Designing an Antibody Against a DUF1902 Domain Protein

How do you grip a surface that mixes opposite charges with greasy patches? This site on a DUF1902 domain-containing protein from Pseudomonadota sets acidic side chains and arginines among small hydrophobic residues, across helix and loop. A binder has to cover the nonpolar parts while compensating any charged group it takes out of water.

The target sequence: MNPVIVVKAAFDAEAGVWIIESSDVHGLRIEAPTLEALVERIPVAIQDLLGTDLSDDALIDTPIEVIAHAGTRVRLSLAA

The starting antibody Fv: VH: QVQLQESGPGLVAPSQSLSITCTVSGFSLTNSIVNWVRQPPGKGLEWLGMIDDDGDTAYNSALKSRLSISKDNSKSQVFLKMNSLHTDDTARYYCARQLQTSLAYWGQGTTLTVSS VL: DIVLTQSPASLSASVGETVTITCRASGNIGIRLAWYQQKQGKSPQLLVYYNRFLGDGVPSRFSGSGSGTQYSLKINSLQPDDFGSYYCQHYDNNVFTFGGGTKLEIK

Backbone model:
């Protein structure tokens, strides 16, 4: 079985960064100014949180699925 | 934007107690870890302690008997208390927000002078 | 507890040079190594974390390297604005440890 690690990211407009909304790996608290940078950082932070020994020759290639969403607003005239 | 700002008494006599407040904005203390670090004049950085999102604390073992860190989530404030001050406690005191295993956001610091 | 020993304690270099500051740990610290820059009279700023990622707004001429117990911060093409102090830092079990610092002075 090859479980997929799911991480949900959201853009925090007040702080101006992408944050971790939820994660299958508890304690993931990284931030980044772009989603691309966040995705680059997630695997390293997960390895650290899980105590992964990078010298272990039995490491398993583990997929991570990053699900991201962003919302925005616009002000409109609602003329008749 | 994430901001931290320290405020304290500036000058305190030896044997007294210190209370410094870190006021934060742009993030919530209910899901953040805040650390205190000090720097004596002309010297390096010394970690003092931390408070996590649940209110659990850890302290520099050499200073643990004199330190207390607390917070008020609703006021966005973290508090550092240090008892039995010595002149060696003269330093600039910083609060900083933790990002995984590093300190990504720092306040400007507030200077404490311990002098009779 | 892990002890971090930085060398050199101070360093003088000219604009345009490449400099390397080292941080030696008393035990294996893995990827949990960060670097901070502190300009005169300012707060520390995160330069590098997880021994390789740059902090926000940090120029690519800064880089971290090393593993195990030996770590380095490299500054390519030194600029006048790089003057100041540099600290390495380790984290484990809710405890932060800083190196003693390296003061970088411009010739």
């Amino acid at each position: 079985m090859n479980p997929v690690i799911v991480v949900k990211a959201a853009f925090d407009a007040e702080a101006g960064v992408w944050i971790i909304e939820s994660s299958d790996v508890h304690g993931l608290r990284i931030e980044a100014p772009t989603l691309e940078a966040l995705v680059e950082r997630i695997p390293v932070a997960i390895q650290d949180l899980l105590g992964t020994d990078l010298s272990d020759d039995a490491l398993i290639d583990t997929p991570i699925e990053v699900i991201a969403h962003a919302g925005t607003r616009v002000r409109l005239s609602l003329a008749a | 934007q994430v901001q931290l700002q320290e405020s304290g008494p500036g000058l305190v006599a030896p044997s007294q107690s210190l209370s410094i407040t870190c006021t934060v904005s742009g993030f919530s203390l209910t899901n953040s870890i805040v650390n205190w670090v000090r720097q004596p004049p002309g010297k390096g950085l010394e970690w003092l302690g931390m408070i996590d999102d649940d209110g659990d604390t850890a302290y520099n073992s050499a200073l643990k008997s004199r330190l207390s860190i607390s917070k008020d989530n609703s006021k966005s404030q973290v508090f550092l208390k240090m008892n039995s001050l010595h002149t060696d406690d003269t330093a600039r005191y910083y609060c900083a927000r933790q990002l995984q295993t590093s300190l990504a956001y720092w306040g400007q610091g507030t200077t404490l002078t311990v002098s009779s | 507890d892990i002890v971090l020993t930085q060398s050199p304690a101070s360093l003088s270099a000219s604009v345009g040079e490449t400099v390397t500051i080292t941080c030696r740990a008393s035990g294996n610290i893995g990827i949990r190594l960060a670097w901070y820059q502190q300009k005169q009279g300012k707060s520390p700023q995160l330069l590098v974390y997880y021994n390789r990622f740059l902090g926000d707004g940090v120029p690519s001429r800064f880089s971290g390297s090393g593993s195990g117990t030996q770590y380095s911060l490299k500054i390519n093409s030194l600029q006048p604005d790089d003057f100041g102090s540099y600290y390495c830092q380790h984290y484990d079990n809710n405890v932060f440890t800083f190196g003693g610092g390296t003061k970088l002075e411009i010739k």

H: and L: mark the antibody's heavy and light chains, each numbered sequentially, and unprefixed residues belong to the target. Every structure and binding effect here, however plausible, is computed rather than measured. Each mutant is made from and compared with the reference, the best design so far.

1. Can I order H:Thr101Tyr without worrying about losing binding? No, binding is predicted to drop. The threonine in CDR-H3 only grazes Asp48, whereas tyrosine rests against Leu49. Covering a leucine sounds useful, but the large ring may cost more to accommodate than it returns.

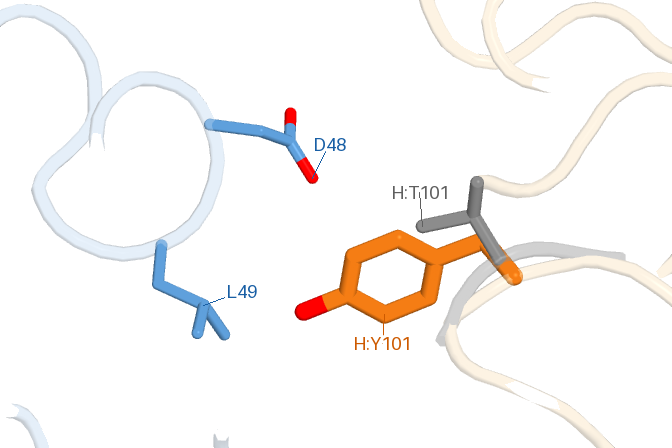
H:Thr101Tyr near Asp48 and Leu49, with the old side chain gray, the new one orange and target residues blue. Here and below, any dashes link polar atoms that lie close in one sampled model; the discussion ignores those that don't recur across predictions.

2. In which direction does H:Leu99Ser push binding? Downward, in the model. This CDR-H3 leucine lies against Glu31, while serine just brushes Arg29, and L:Phe53 also loses its packing on Glu40 and Arg41. A small polar side chain probably leaves too little nonpolar surface here.

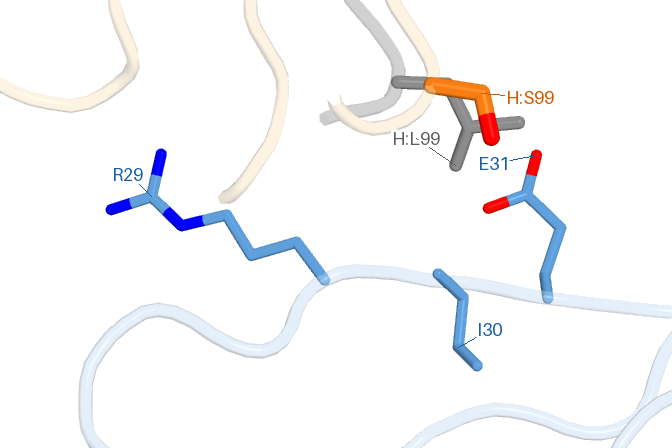
H:Leu99Ser with Arg29, Ile30 and Glu31.

3. If we swap in L:Arg52Lys, does the binder hold onto the target any differently? Not really; the prediction is much as before. The CDR-L2 arginine hardly reaches Val44, and lysine finds no lasting partner. Elsewhere, H:Tyr105 gains packing on Glu31 while L:Phe53 slips off Glu40 and Arg41. Exchanging positive residues at the fringe seems to matter little.

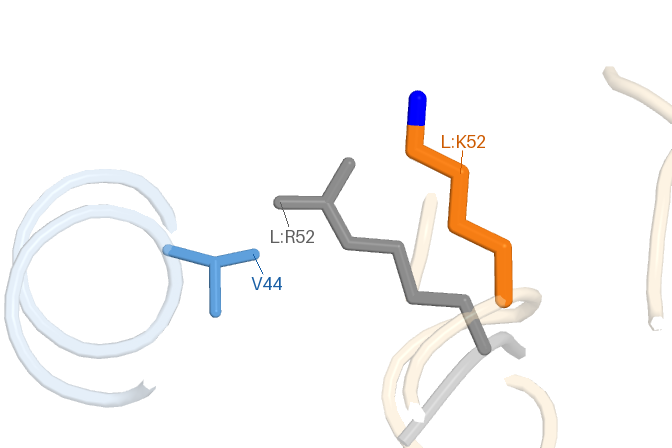
L:Arg52Lys beside Val44.

4. What's the verdict on L:Ile31Met? Unfavourable, with weaker predicted binding. The CDR-L1 isoleucine sits against Asp48. The mutant cannot be placed on the target with confidence, so its contacts offer no explanation, though flexible methionine may be a poor substitute for a rigid, branched side chain.

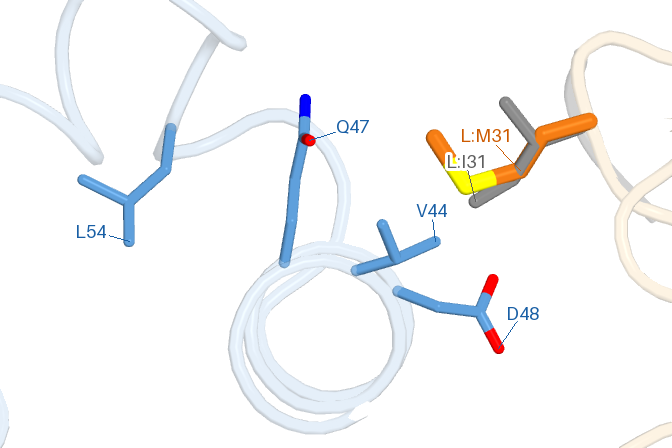
L:Ile31Met with the target's Val44, Gln47, Asp48 and Leu54.

5. Is H:Leu99Trp safe to order without losing binding? No, binding is expected to fall. Tryptophan trades leucine's contact with Glu31 for Ile30 and Arg41, and L:Phe53 again loses Glu40 and Arg41. With serine also worse, this position appears to need some nonpolar bulk, but less than an indole ring.

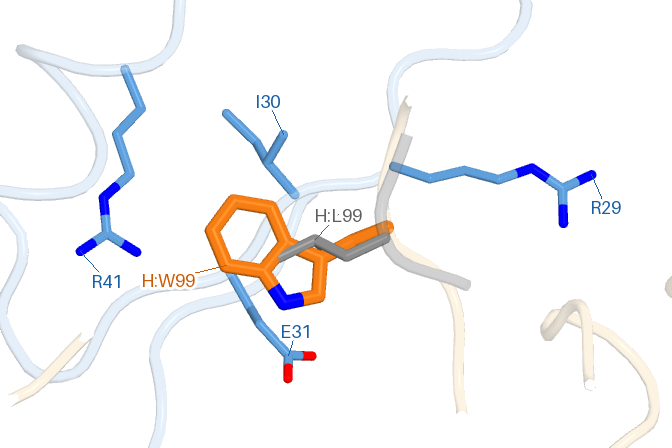
H:Leu99Trp among Arg29, Ile30, Glu31 and Arg41.

6. Which way does H:Arg97Ser push binding? Nowhere; the computed binding stays about put. Serine gives up this CDR-H3 arginine's salt bridge to Glu31 and makes no stable contact. The backbone hydrogen bond from H:Gln1 to Glu14 and the packing of L:Tyr49 on Arg41 go too. Perhaps the salt bridge only just repays the cost of pulling its charges from water.

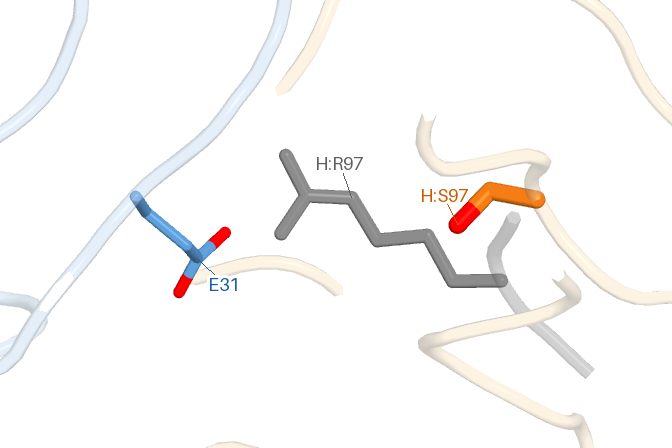
H:Arg97Ser beside Glu31.

7. With L:Phe53Gln swapped in, does the binder hold on any differently? Hardly; the modelled hold is about the same. The CDR-L2 phenylalanine lies across Glu40, Arg41 and Val44 on the target helix, and glutamine keeps none of this. The contacts do not explain why the loss is tolerated.

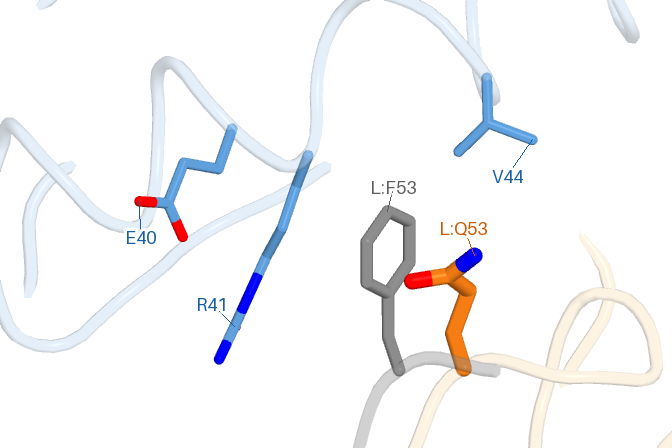
L:Phe53Gln with Glu40, Arg41 and Val44.

8. What's the verdict on L:Tyr49Ser? Favourable: predicted binding improves, and this mutant becomes the reference. The framework tyrosine, just before CDR-L2, both packs on and hydrogen-bonds to Arg41, while serine has no consistent contact. However, H:Ile33 now meets Arg29 and H:Gln100 meets Ala45. Removing the tyrosine may let the rest of the interface settle better.

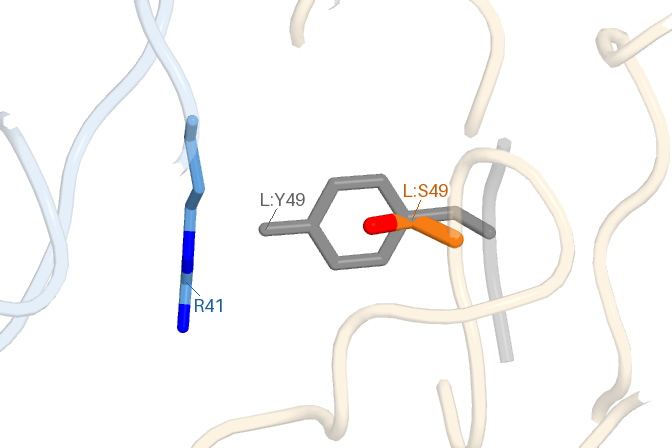
L:Tyr49Ser beside Arg41.

9. Can I order H:Leu99Val without risking binding? Yes, binding is predicted to improve, and the new reference carries this mutation along with L:Ser49. Valine keeps leucine's contact with Glu31 and adds Ile30. Its neighbour H:Gln100 gains hydrogen bonds to the backbone of Gly27 and Ile30, though it stops packing on Leu28 and Arg29, and H:Ile33 leaves Arg29. Unlike serine or tryptophan, a compact hydrophobe seems to fill the space while letting CDR-H3 line up with the target loop.

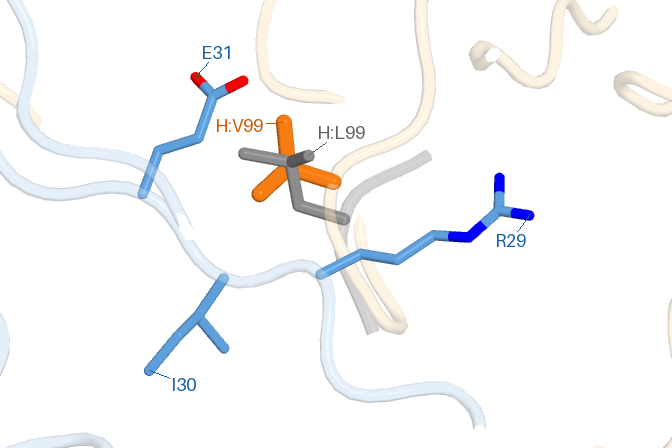
H:Leu99Val with Arg29, Ile30 and Glu31.

10. In which direction does L:Phe53His move binding? Downward, by prediction. Histidine still touches Arg41 and Val44 but misses Glu40, and a salt bridge gained between L:Asp56 and Arg41 does not make up the difference. The smaller, more polar ring may cover the helix less well. Glutamine was tolerated, but in the starting design, so the comparison is imperfect.

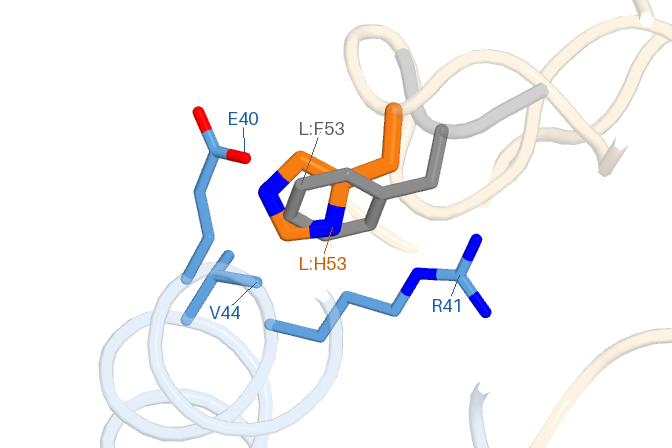
L:Phe53His with Glu40, Arg41 and Val44.

11. If we swap in L:Phe53Arg, does the grip change? Yes, the modelled binder loses hold. Of phenylalanine's partners, arginine keeps only Arg41, bringing positive charges close together. The backbone hydrogen bond from L:Leu54 to Arg41 disappears, although L:Asp56 gains its salt bridge there and H:Tyr105 packs on Glu31. Repulsion, which neutral glutamine avoids, is a likely contributor.

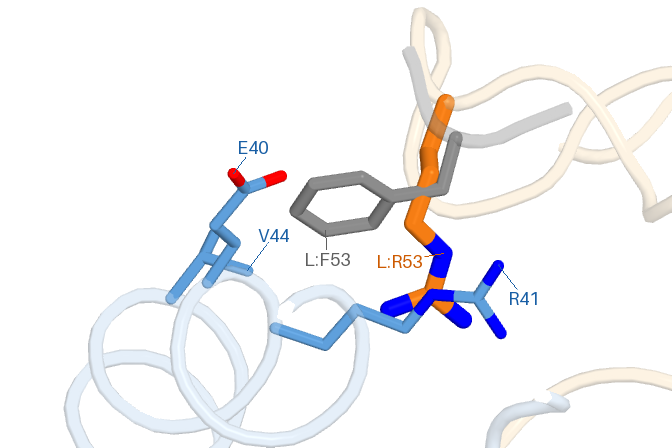
L:Phe53Arg with Glu40, Arg41 and Val44.

12. What's the verdict on L:Ser49Phe? Favourable: computed binding improves, and the reference now pairs L:Phe49 with H:Val99. Where serine made no lasting contact, phenylalanine packs on Arg41. H:Gln100 regains its packing on Arg29, while L:Leu54 loses its backbone hydrogen bond to Arg41. A ring evidently fits, so tyrosine's drawback may have been its hydroxyl, although the two rings were tested with different residues at H:99.

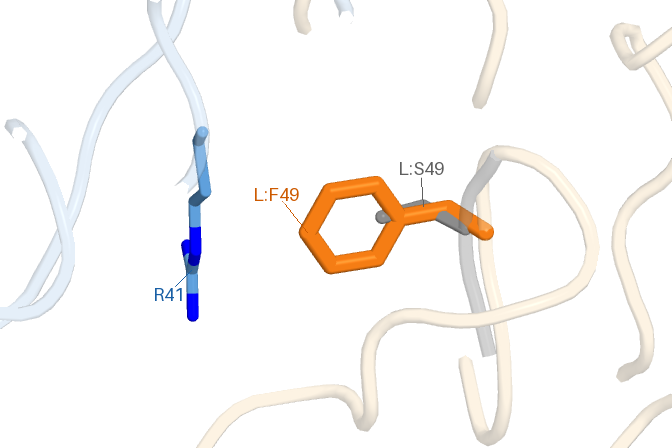
L:Ser49Phe beside Arg41.

13. Can I order H:Arg97Tyr and count on keeping binding? No, the model expects a drop. Tyrosine replaces the salt bridge to Glu31 with a hydrogen bond and packing, but H:Tyr105 loses its own hydrogen bond to that glutamate. Since serine was tolerated earlier, the ring's interference with a neighbour is a likelier cause than the missing charge.

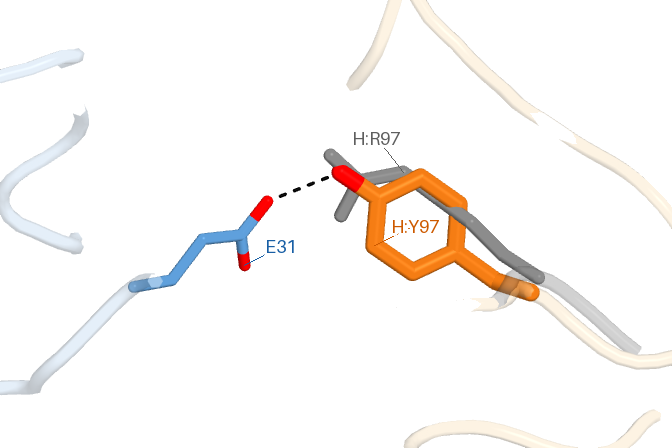
H:Arg97Tyr beside Glu31.

14. Where does H:Gln100Tyr push binding? Downward, according to the prediction. This CDR-H3 glutamine hydrogen-bonds to the backbone of Gly27, Arg29 and Ile30. Tyrosine retains Ile30 packing and a backbone-to-backbone bond with Arg29, but reaches over to Ala45, Asp48 and Leu49, hydrogen-bonding to Asp48 and the Ala45 backbone. L:Tyr50 loses Ala45 and Asp48 and touches Ile30, while L:Ile31 picks up Val44. The new ring seems to displace a well-placed tyrosine while sacrificing glutamine's bonds to the loop.

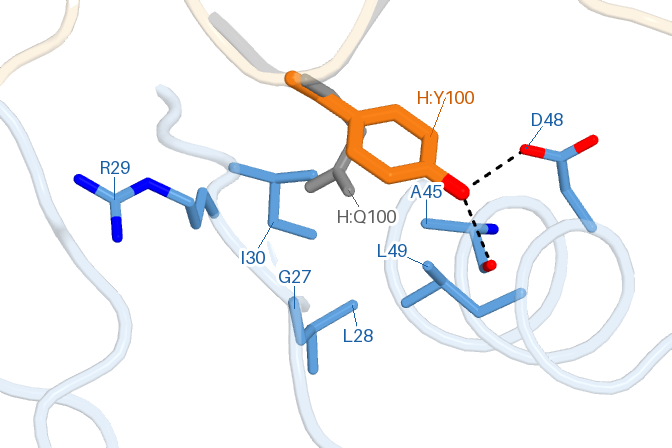
H:Gln100Tyr amid Gly27, Leu28, Arg29, Ile30, Ala45, Asp48 and Leu49.

15. If we swap in L:Tyr50Pro, does the binder hold on differently? Yes, its predicted hold is far weaker. The CDR-L2 tyrosine covers Val44, Ala45 and Asp48 and hydrogen-bonds to that aspartate. No reliable pose emerges for the mutant, so any reason is tentative, but proline lacks both the aromatic ring and the hydroxyl, and it restricts the backbone.

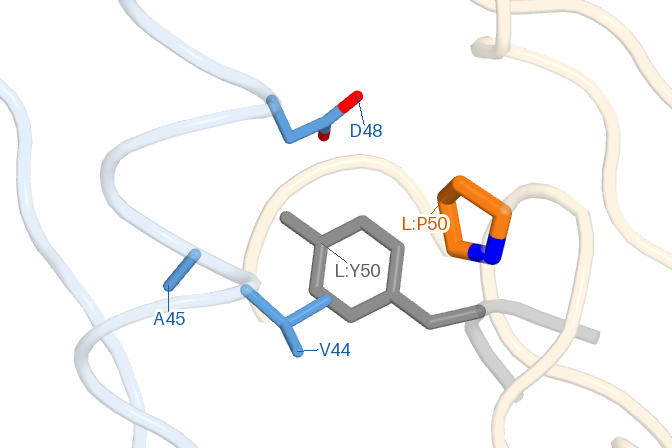
L:Tyr50Pro with Val44, Ala45 and Asp48.

16. What's the verdict on L:Tyr50Ile? Strongly unfavourable, with much weaker predicted binding. Again the mutant's placement is too uncertain to read contacts from. Isoleucine lacks proline's backbone constraint, which suggests that losing tyrosine's reach and its bond to Asp48 is the shared problem.

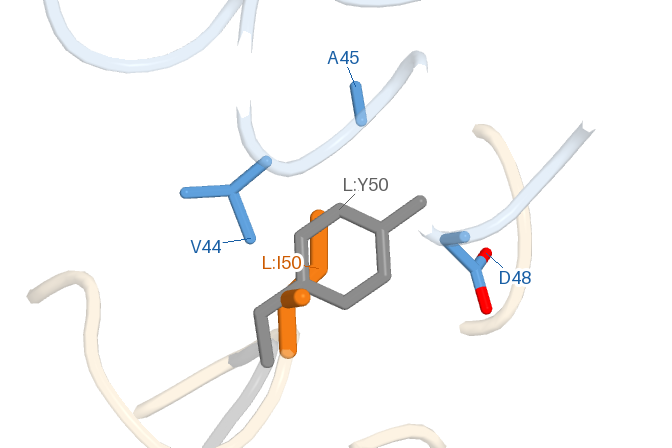
L:Tyr50Ile with Val44, Ala45 and Asp48.

17. Can I order L:Tyr50Leu without worrying about binding? No, binding is expected to fall steeply. Leucine touches only Ala45, abandoning Val44 and Asp48. L:Arg52 moves onto Val44, and H:Gln100 stops packing on Arg29. Hydrophobicity alone appears insufficient, though none of these substitutions separates the value of the ring from that of the hydroxyl.

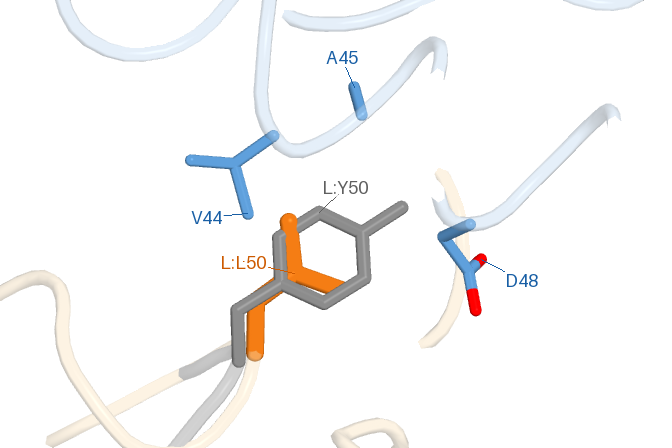
L:Tyr50Leu with Val44, Ala45 and Asp48.

The best design overall is mutant 12, which differs from the start by H:Leu99Val and L:Tyr49Phe, the latter reached by way of serine. Its interface is modelled with confidence, and it is predicted to bind far better than the starting antibody.

Its sequence: VH: QVQLQESGPGLVAPSQSLSITCTVSGFSLTNSIVNWVRQPPGKGLEWLGMIDDDGDTAYNSALKSRLSISKDNSKSQVFLKMNSLHTDDTARYYCARQVQTSLAYWGQGTTLTVSS VL: DIVLTQSPASLSASVGETVTITCRASGNIGIRLAWYQQKQGKSPQLLVFYNRFLGDGVPSRFSGSGSGTQYSLKINSLQPDDFGSYYCQHYDNNVFTFGGGTKLEIK

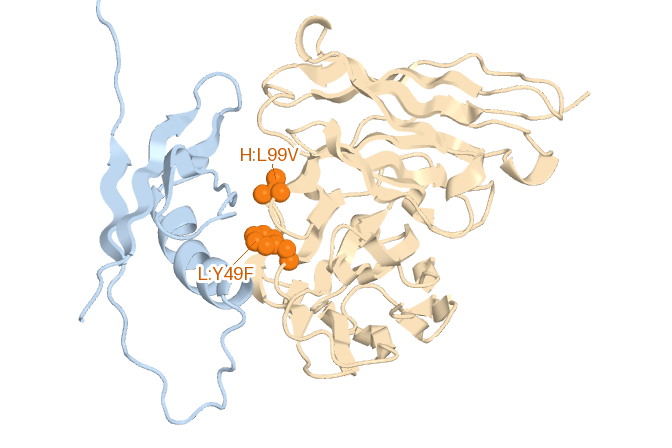
The whole final complex, with the target pale blue, the binder pale orange and the side chains that differ from the start as orange spheres.

So what does this target want? On the helix, the predictions most strongly favor tyrosine at L:50, covering Val44 and Ala45 and hydrogen-bonding to Asp48, with L:Ile31 retained nearby. Against Arg41 they favor phenylalanine at L:49. Phenylalanine also suits L:53, although glutamine is tolerated there in the starting design. Along the loop from Gly27 to Glu31, they favor a compact hydrophobe, valine, at H:99 and glutamine at H:100 to bond with the target backbone.

Salt bridges complete the modelled interface: H:Asp53 with Arg29, H:Arg97 with Glu31, L:Arg32 with Asp48 and L:Asp56 with Arg41. Only the H:Arg97 bridge was tested by mutating its binder residue, and it appears dispensable. The predictions argue against large aromatics at H:97, H:99, H:100 and H:101, serine at H:99, methionine at L:31, histidine or arginine at L:53 beside Arg41 and, above all, proline or aliphatic replacements for L:Tyr50.